Designing a minibinder against a bacterial MarR family regulator

The binder covers a mostly helical surface of a bacterial DNA-binding transcriptional regulator of the MarR family. On this surface, exposed leucine and phenylalanine side chains sit beside acidic ones, with a tyrosine and several basic residues nearby.

The target sequence is MRKKQNLEPSHLKSHLKSHLGYHLRVVSNAVSHSFAGKLATLDVTVAEWVILREMYSYDTNTSPSVVAEITGLSRGAVSKLIDRLLNKGLVSRQEASEDRRYQEIKLTKEGLRLVPKLSLIADENDFAFFSLLSKSEKDELRKILVKLAETHKLNLNPIE

The starting binder, a helical design of 63 residues, is MEVTNELIKKFQAVYRQVLDGNEEAVTQLTAEELIAMRDYRREEGNPIMAGQAQELLEALRAR

Modelled complex:
């Protein structure tokens, strides 16, 4: 009997595909890309969503310093992010002080109406990717990911 | 009550209809289902969706 030569993957020693980080990246990139695409249909970026979500969830105003802390962005990038939210009419300035360095930003009526729609999109996107898993599998996956994020003190507000 | 994928999908569909102005859609869910969804979302750490389940529950009970 003639032995067929099979082309093995580059080798069983392929380090990239054996690593958990490779598999996490494959899934995460797909989830993030899909989510960003759905948000874009409502003219919202992921960074904008993060700020709107935080303001809505805690029923609180924000400021340039808080946005910088949440996002990890530079001062210039924070200014542009806030300007985009202002120009879209999703937030407004609250004139609480003569000192403009301490301006507070609040959700507008339009912003308050939009966040529930964005939240539903986020939930539907998550469901689309993970609903094939059993409840037990999802619960264990969440537990593992939370443990890693807490142990390494990772930023819990990814903007990409 | 156990929160299944079917209940999650049902909630998403009902909530979308309510957001689109069809408030009668809330009657497609029971109070027991809405309580289960609220508690599930709280445990999951999703305060927005938990609050929305609570709002639908209150709307259902006010009917």
């Amino acid at each position: 009997m003639r032995k067929k030569q099979n082309l093995e993957p580059s080798h069983l020693k392929s380090h990239l595909k054996s690593h958990l980080g490779y598999h996490l990246r494959v899934v995460s990139n797909a989830v993030s890309h899909s989510f960003a695409g759905k948000l874009a249909t409502l003219d919202v970026t992921v960074a904008e969503w993060v700020i709107l979500r935080e303001m809505y969830s805690y029923d609180t105003n924000t400021s340039p310093s808080v946005v910088a802390e949440i996002t990890g962005l530079s001062r210039g990038a924070v200014s542009k992010l806030i300007d985009r939210l202002l120009n879209k009419g999703l937030v407004s300035r609250q004139e609480a002080s003569e000192d403009r360095r301490y301006q507070e930003i609040k959700l507008t009526k339009e912003g308050l109406r939009l966040v529930p729609k964005l939240s539903l999109i986020a939930d539907e996107n998550d469901f689309a990717f993970f609903s094939l898993l059993s409840k037990s599998e999802k619960d264990e996956l969440r537990k593992i990911l939370v443990k890693l994020a807490e142990t390494h003190k990772l930023n819990l507000n990814p903007i990409e | 009550m156990e929160v299944t994928n079917e209940l999650i999908k049902k909630f998403q569909a009902v909530y979308r209809q309510v957001l689109d102005g069809n408030e009668e859609a809330v009657t497609q869910l029971t109070a027991e289902e809405l309580i289960a969804m609220r508690d599930y979302r709280r445990e999951e750490g999703n305060p927005i969706m938990a609050g929305q389940a609570q709002e639908l529950l209150e709307a259902l009970r006010a009917r």

All structures and binding effects described here are computed, not measured in a laboratory. Each step edits the template, meaning the best design so far.

At the start, binder helix 1 runs along the target from Pro116 to Ser131. Binder helix 3 offers charged groups to target Asp123 and Arg142, and helix 4 rests near target Tyr56 and Ser119.

Step 1, Gln12Arg + Arg41Glu, is predicted to bind far worse. In the template, binder Gln12 hydrogen-bonds to target Asp123, and binder Arg41 forms a salt bridge with the same aspartate. The variant cannot be placed reliably on the target. Glutamate may repel the aspartate and arginine may crowd it, but this pair cannot separate those effects.

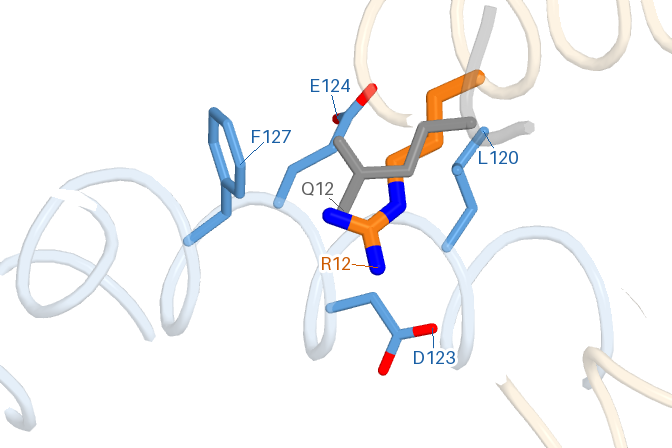
Gln12Arg, old side chain gray and new orange, with target Leu120, Asp123, Glu124 and Phe127 in blue. Here and below, any dashes link polar atoms that lie close in one sampled model; only those that persist from model to model count as bonds in the text.

Step 2, Asn5Thr + Tyr40Ser, ranks far lower. Binder Asn5, early in helix 1, hydrogen-bonds to the target's Ser131 backbone and Lys138, whereas threonine only touches target Phe127. Binder Tyr40, in helix 3, merely grazes target Lys135, and serine makes no lasting contact. The lost hydrogen bonds are a plausible cause, though either edit could contribute.

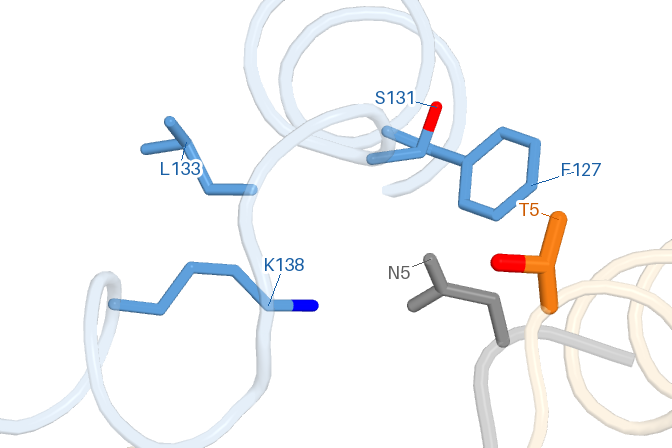
Asn5Thr beside target Phe127, Ser131, Leu133 and Lys138.

With Asn5Asp in step 3, computed binding goes down. Aspartate stays against target Phe127 and forms a salt bridge with Lys138, but loses the bond to the Ser131 backbone. Unlike asparagine, its side chain cannot donate a hydrogen bond, and the new charge pair apparently does not compensate.

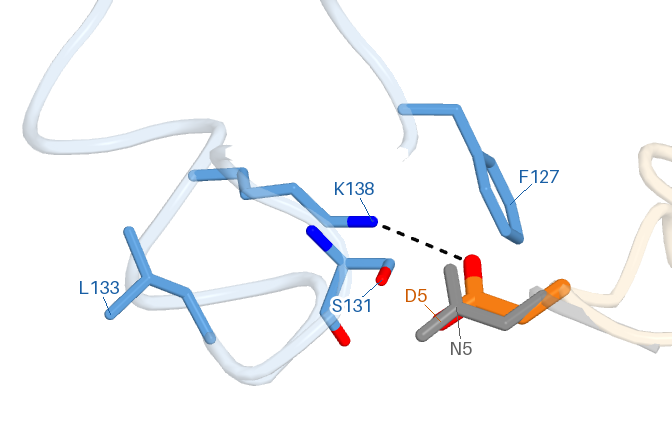
Asn5Asp with target Phe127, Ser131, Leu133 and Lys138.

Step 4 tries Gln12Arg alone, which comes out far behind in the prediction. Binder Gln12, midway along helix 1, fits against target Leu120 and Glu124 while bonding to Asp123. With arginine there is no dependable bound structure. This edit suffices for a large loss, suggesting that fit matters more here than an opposite charge.

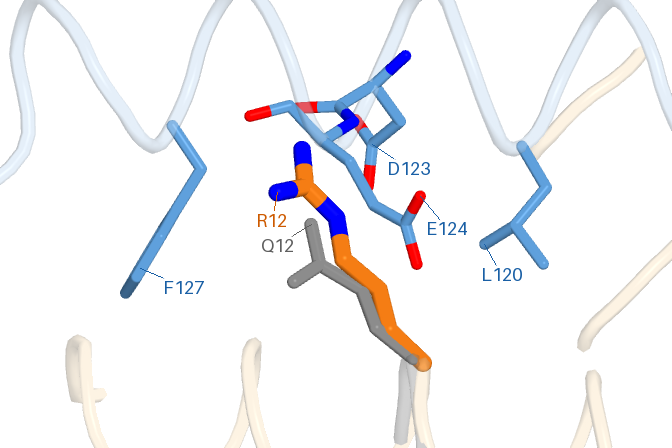
Gln12Arg laid onto the template's pose, near target Leu120, Asp123, Glu124 and Phe127.

In step 5, Asn5Gln + Glu44Leu, computed binding drops steeply. The edits lengthen the binder's amide near target Ser131 and remove the helix 3 charge that pairs with target Arg142. The modelled complex is too uncertain to show new contacts, and neither edit can be singled out.

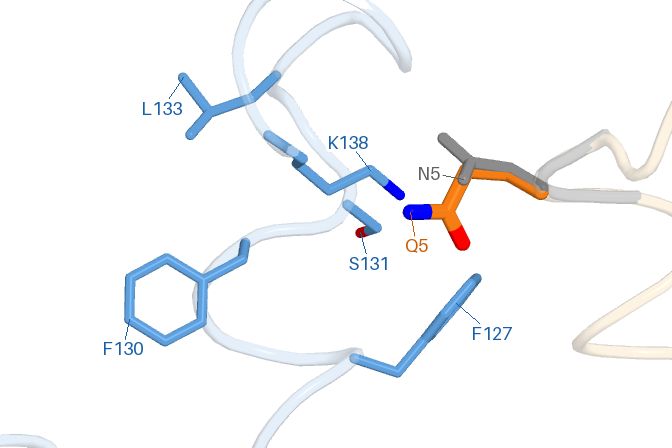
Asn5Gln superimposed on the template's pose, near target Phe127, Phe130, Ser131 and Lys138.

Step 6, Ala62Ser, leaves the ranking essentially unchanged. Neither side chain, at the end of binder helix 4, keeps in touch with the target, so the added hydroxyl presumably has little to act on. The template retains alanine.

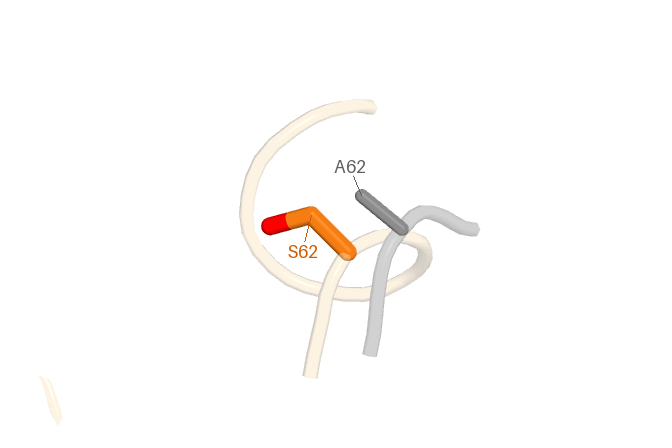
Ala62Ser, with no target residue close enough to draw.

Glu44Gln, in step 7, comes out about level in the prediction and is not kept. The salt bridge to target Arg142 dwindles to a glancing contact. That bridge seems to contribute little, as often happens when water competes for surface charges.

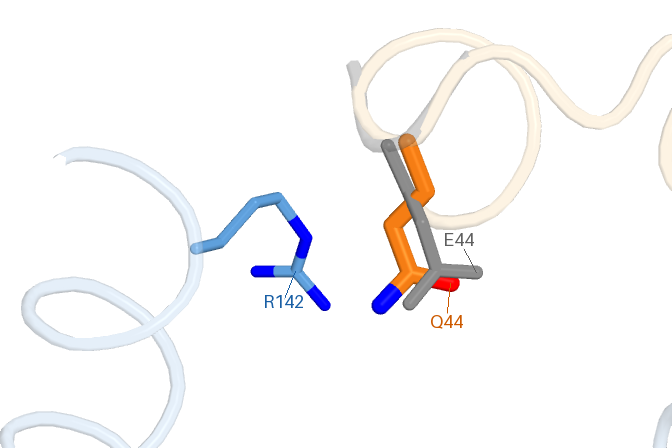
Glu44Gln next to target Arg142.

Step 8, Leu19Val, is predicted to bind worse. Leucine, late in binder helix 1, reaches target Pro116 and Lys117, while the shorter valine reaches only Lys117. Binder Asn5 also stops packing against target Ser131. Nonpolar reach appears useful at this end of the helix.

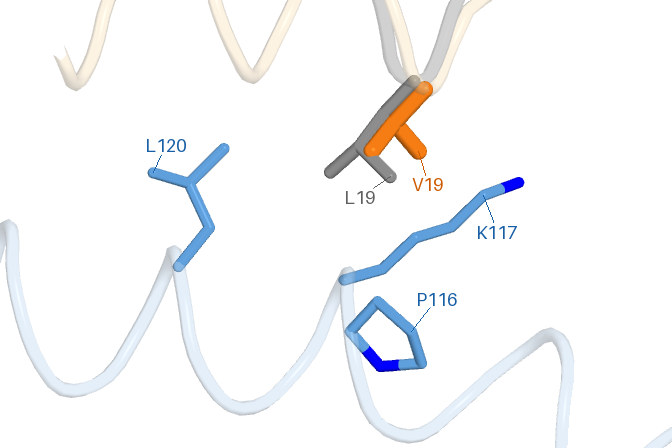
Leu19Val facing target Pro116, Lys117 and Leu120.

With Arg41Tyr in step 9, computed binding goes up. The salt bridge from binder helix 3 to target Asp123 gives way to a tyrosine that both hydrogen-bonds to the aspartate and lies against it. Binder Leu19 and Met49 gain contact with target Leu120. This closer packing seems to outweigh binder Glu44 nearing the like-charged target Asp139 and binder Asn5 losing its packing against target Ser131. The variant becomes the template.

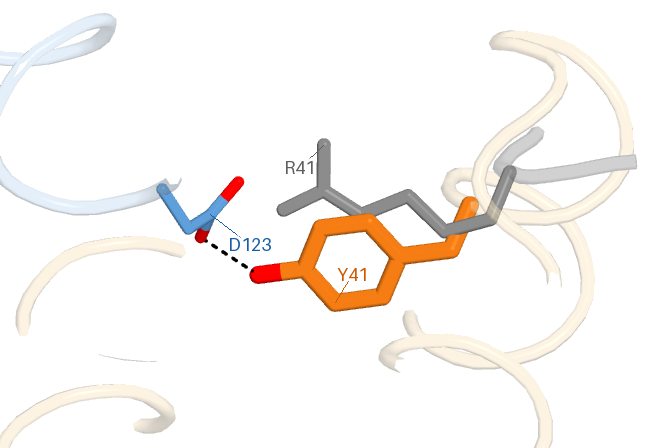
Arg41Tyr beside target Asp123.

Step 10 applies Asn5Asp to the new template, and it ranks lower. Contact with target Phe127 survives, but the bond to the Ser131 backbone disappears again. The same result on two templates strengthens the inference that this bond matters.

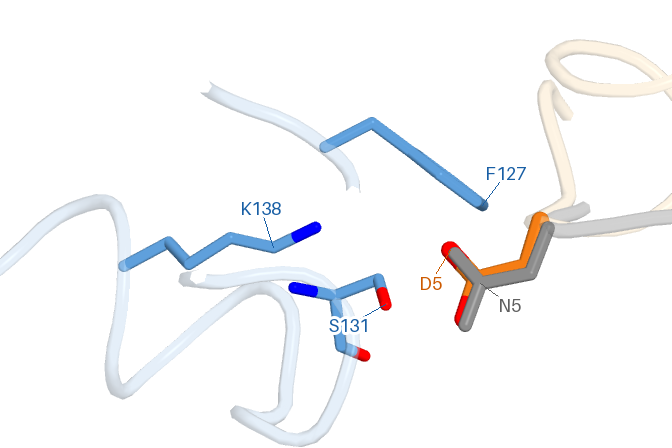
Asn5Asp near target Phe127, Ser131 and Lys138.

Step 11, Arg16Lys + Ile48Val, comes out behind in the prediction. In binder helix 1, lysine still leans on target Leu120 but lacks arginine's salt bridge to Glu124. In helix 4, valine keeps target Tyr56 and Ser119 but loses Arg53. Each conservative edit sacrifices some reach, and either could explain the decline.

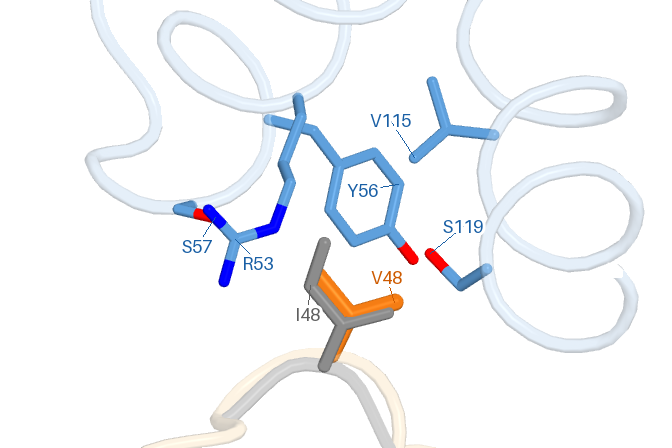
Ile48Val among target Arg53, Tyr56, Ser57, Val115 and Ser119.

Gln12Leu + Ile48Glu, in step 12, ranks far lower, and no trustworthy binding arrangement emerges. Leucine cannot reproduce glutamine's hydrogen bond to target Asp123, while glutamate puts a charge where isoleucine nestles against target Arg53, Tyr56 and Ser119. Both are plausible costs, of unknown relative size.

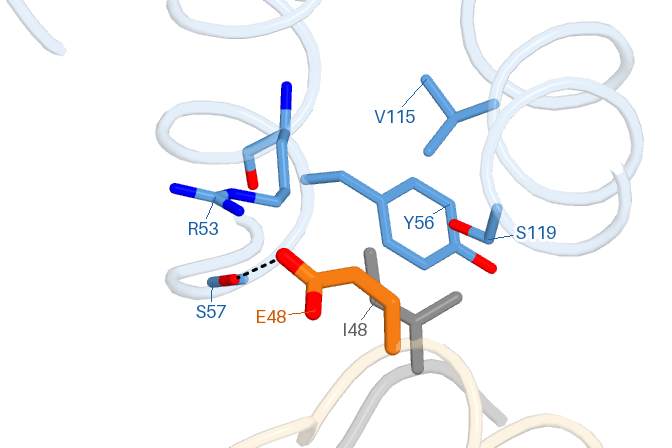
Ile48Glu with target Arg53, Tyr56, Ser57, Val115 and Ser119.

In step 13, Lys9Arg, computed binding holds about steady. Either residue rests on target Phe127 from binder helix 1, probably through the hydrocarbon stretch that both possess. Lysine stays in the template.

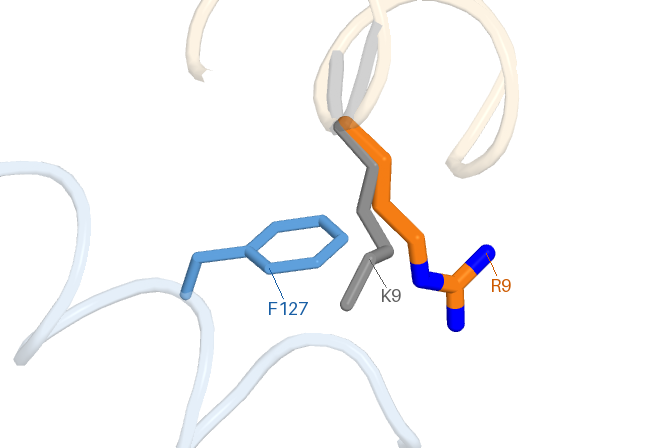
Lys9Arg alongside target Phe127.

Step 14, Ile8Thr + Met49Ser, is predicted to bind worse. Threonine preserves the helix 1 contact with target Phe127. In binder helix 4, serine trades methionine's packing across target Ser119, Leu120 and Asp123 for a hydrogen bond to Asp123. That aspartate also gains binder Asn46 as a partner, but loses its bonds to binder Gln12 and Tyr41. New hydrogen bonds may thus displace better ones, although the edits are not tested separately.

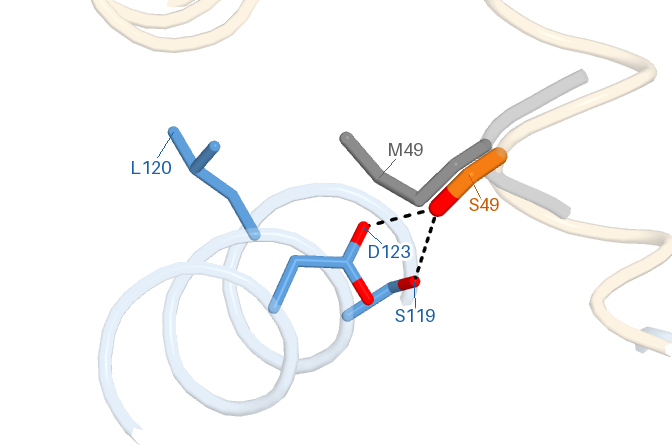
Met49Ser near target Ser119, Leu120 and Asp123.

Arg16Met, in step 15, sends computed binding sharply down. Methionine still touches target Leu120 but cannot form the salt bridge to Glu124, and binder Leu19 slips off Leu120. Lysine also loses the bridge in step 11, in a pair with a milder decline, so positive charge here may help even without direct pairing.

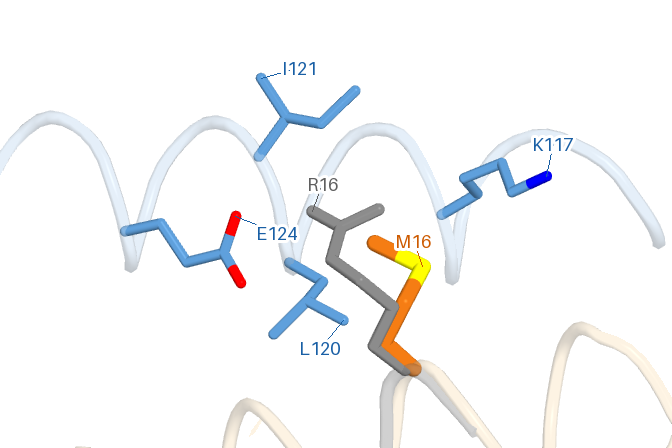
Arg16Met facing target Lys117, Leu120, Ile121 and Glu124.

Step 16, Met49Gln, ranks lower. Glutamine hydrogen-bonds to target Ser119 and stays against Asp123, but gives up Leu120. Binder Leu19, Ile48 and Gln52 also lose their respective contacts with target Leu120, Arg53 and Pro116. Methionine's flexible, nonpolar chain seems to help seat the surrounding interface.

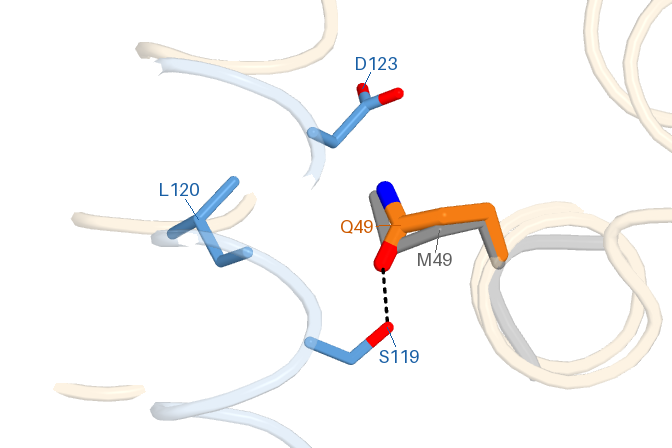
Met49Gln beside target Ser119, Leu120 and Asp123.

In step 17, Ile48Asn comes out behind in the prediction. Asparagine keeps target Tyr56 and hydrogen-bonds to target Ser57 and Ser119, but no longer packs against target Arg53 or Ser119. A polar group must shed water to enter an interface, and these bonds may not repay that cost.

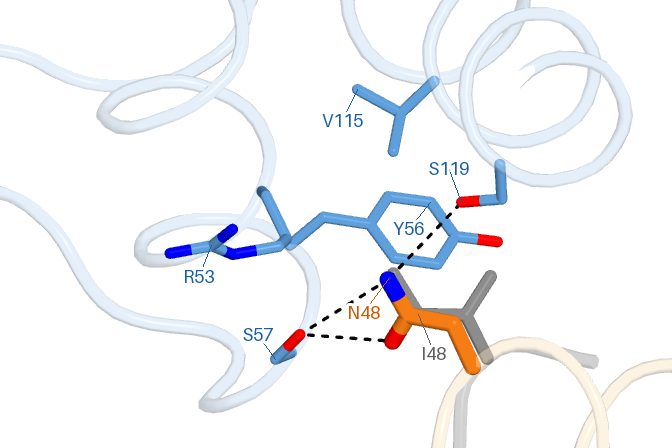
Ile48Asn among target Arg53, Tyr56, Ser57, Val115 and Ser119.

Step 18, Tyr15Leu + Glu55Lys, is predicted to bind better. Leucine takes over tyrosine's helix 1 contact with target Leu120, although binder Leu19 loses its own. In binder helix 4, Glu55 has no stable target partner, whereas lysine hydrogen-bonds to target Tyr56. That bond may explain the gain, but neither edit is isolated. Both enter the template.

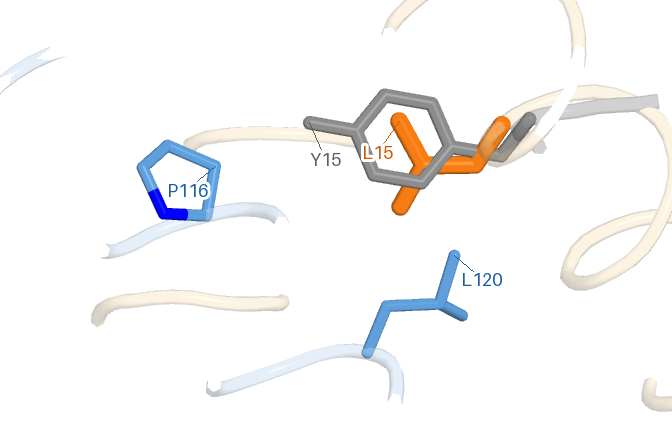
Tyr15Leu next to target Pro116 and Leu120.

With Leu15Lys + Met49His in step 19, computed binding goes far down. Lysine still meets target Leu120, and binder Leu19 regains it. Histidine touches target Ser119 and Asp123 and bonds to the Ser119 backbone, but misses Leu120, while binder Ile48 loses target Ser119. More polar surroundings for the target leucine, from either edit, may be responsible.

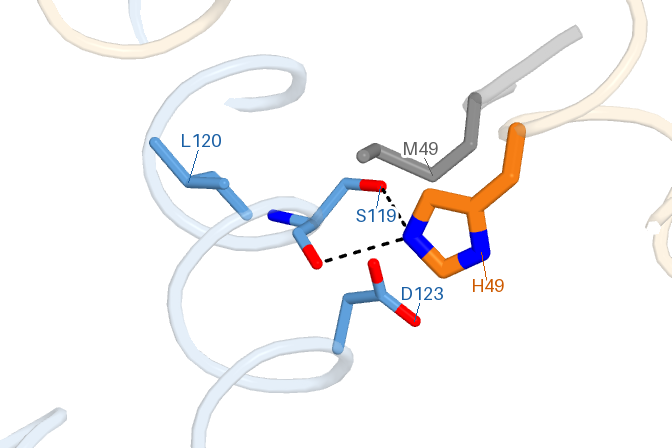
Met49His with target Ser119, Leu120 and Asp123.

The best design overall is the template from step 18, carrying Tyr15Leu + Arg41Tyr + Glu55Lys. It ranks far higher than the start, and its interface is predicted with confidence.

Its sequence is MEVTNELIKKFQAVLRQVLDGNEEAVTQLTAEELIAMRDYYREEGNPIMAGQAQKLLEALRAR

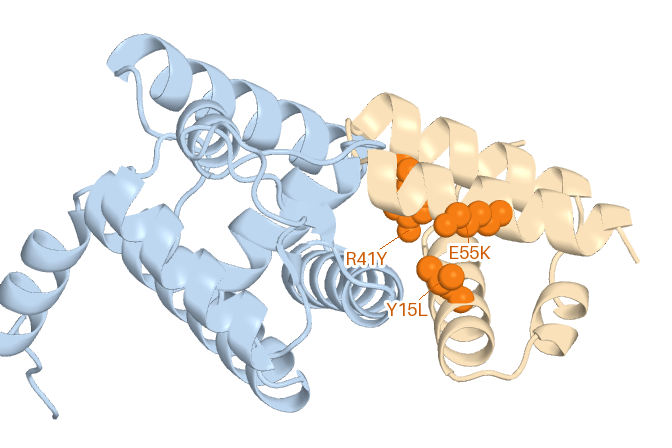
The final complex, target pale blue and binder pale orange, with the Tyr15Leu, Arg41Tyr and Glu55Lys side chains as orange spheres.

The predictions favor a binder that combines nonpolar cover for target Leu120 with well-fitted partners for the neighboring acids. Binder Gln12 and Tyr41 supply neutral hydrogen-bonding groups to target Asp123, and binder Arg16 supplies a long, positive side chain to target Glu124. Packing is best served by binder Met49, Ile48 and Leu19. Binder Asn5 bonds to the target's Ser131 backbone and joins binder Ile8 and Lys9 around target Phe127. Binder Leu15 and Lys55 are favored as a pair, while positions 9, 44 and 62 tolerate the mild edits tried.

The predictions argue against arginine at binder position 12, removing the charge at 16, replacing the asparagine at 5, shortening 19, and placing polar side chains at 48 or 49, even when these make new hydrogen bonds.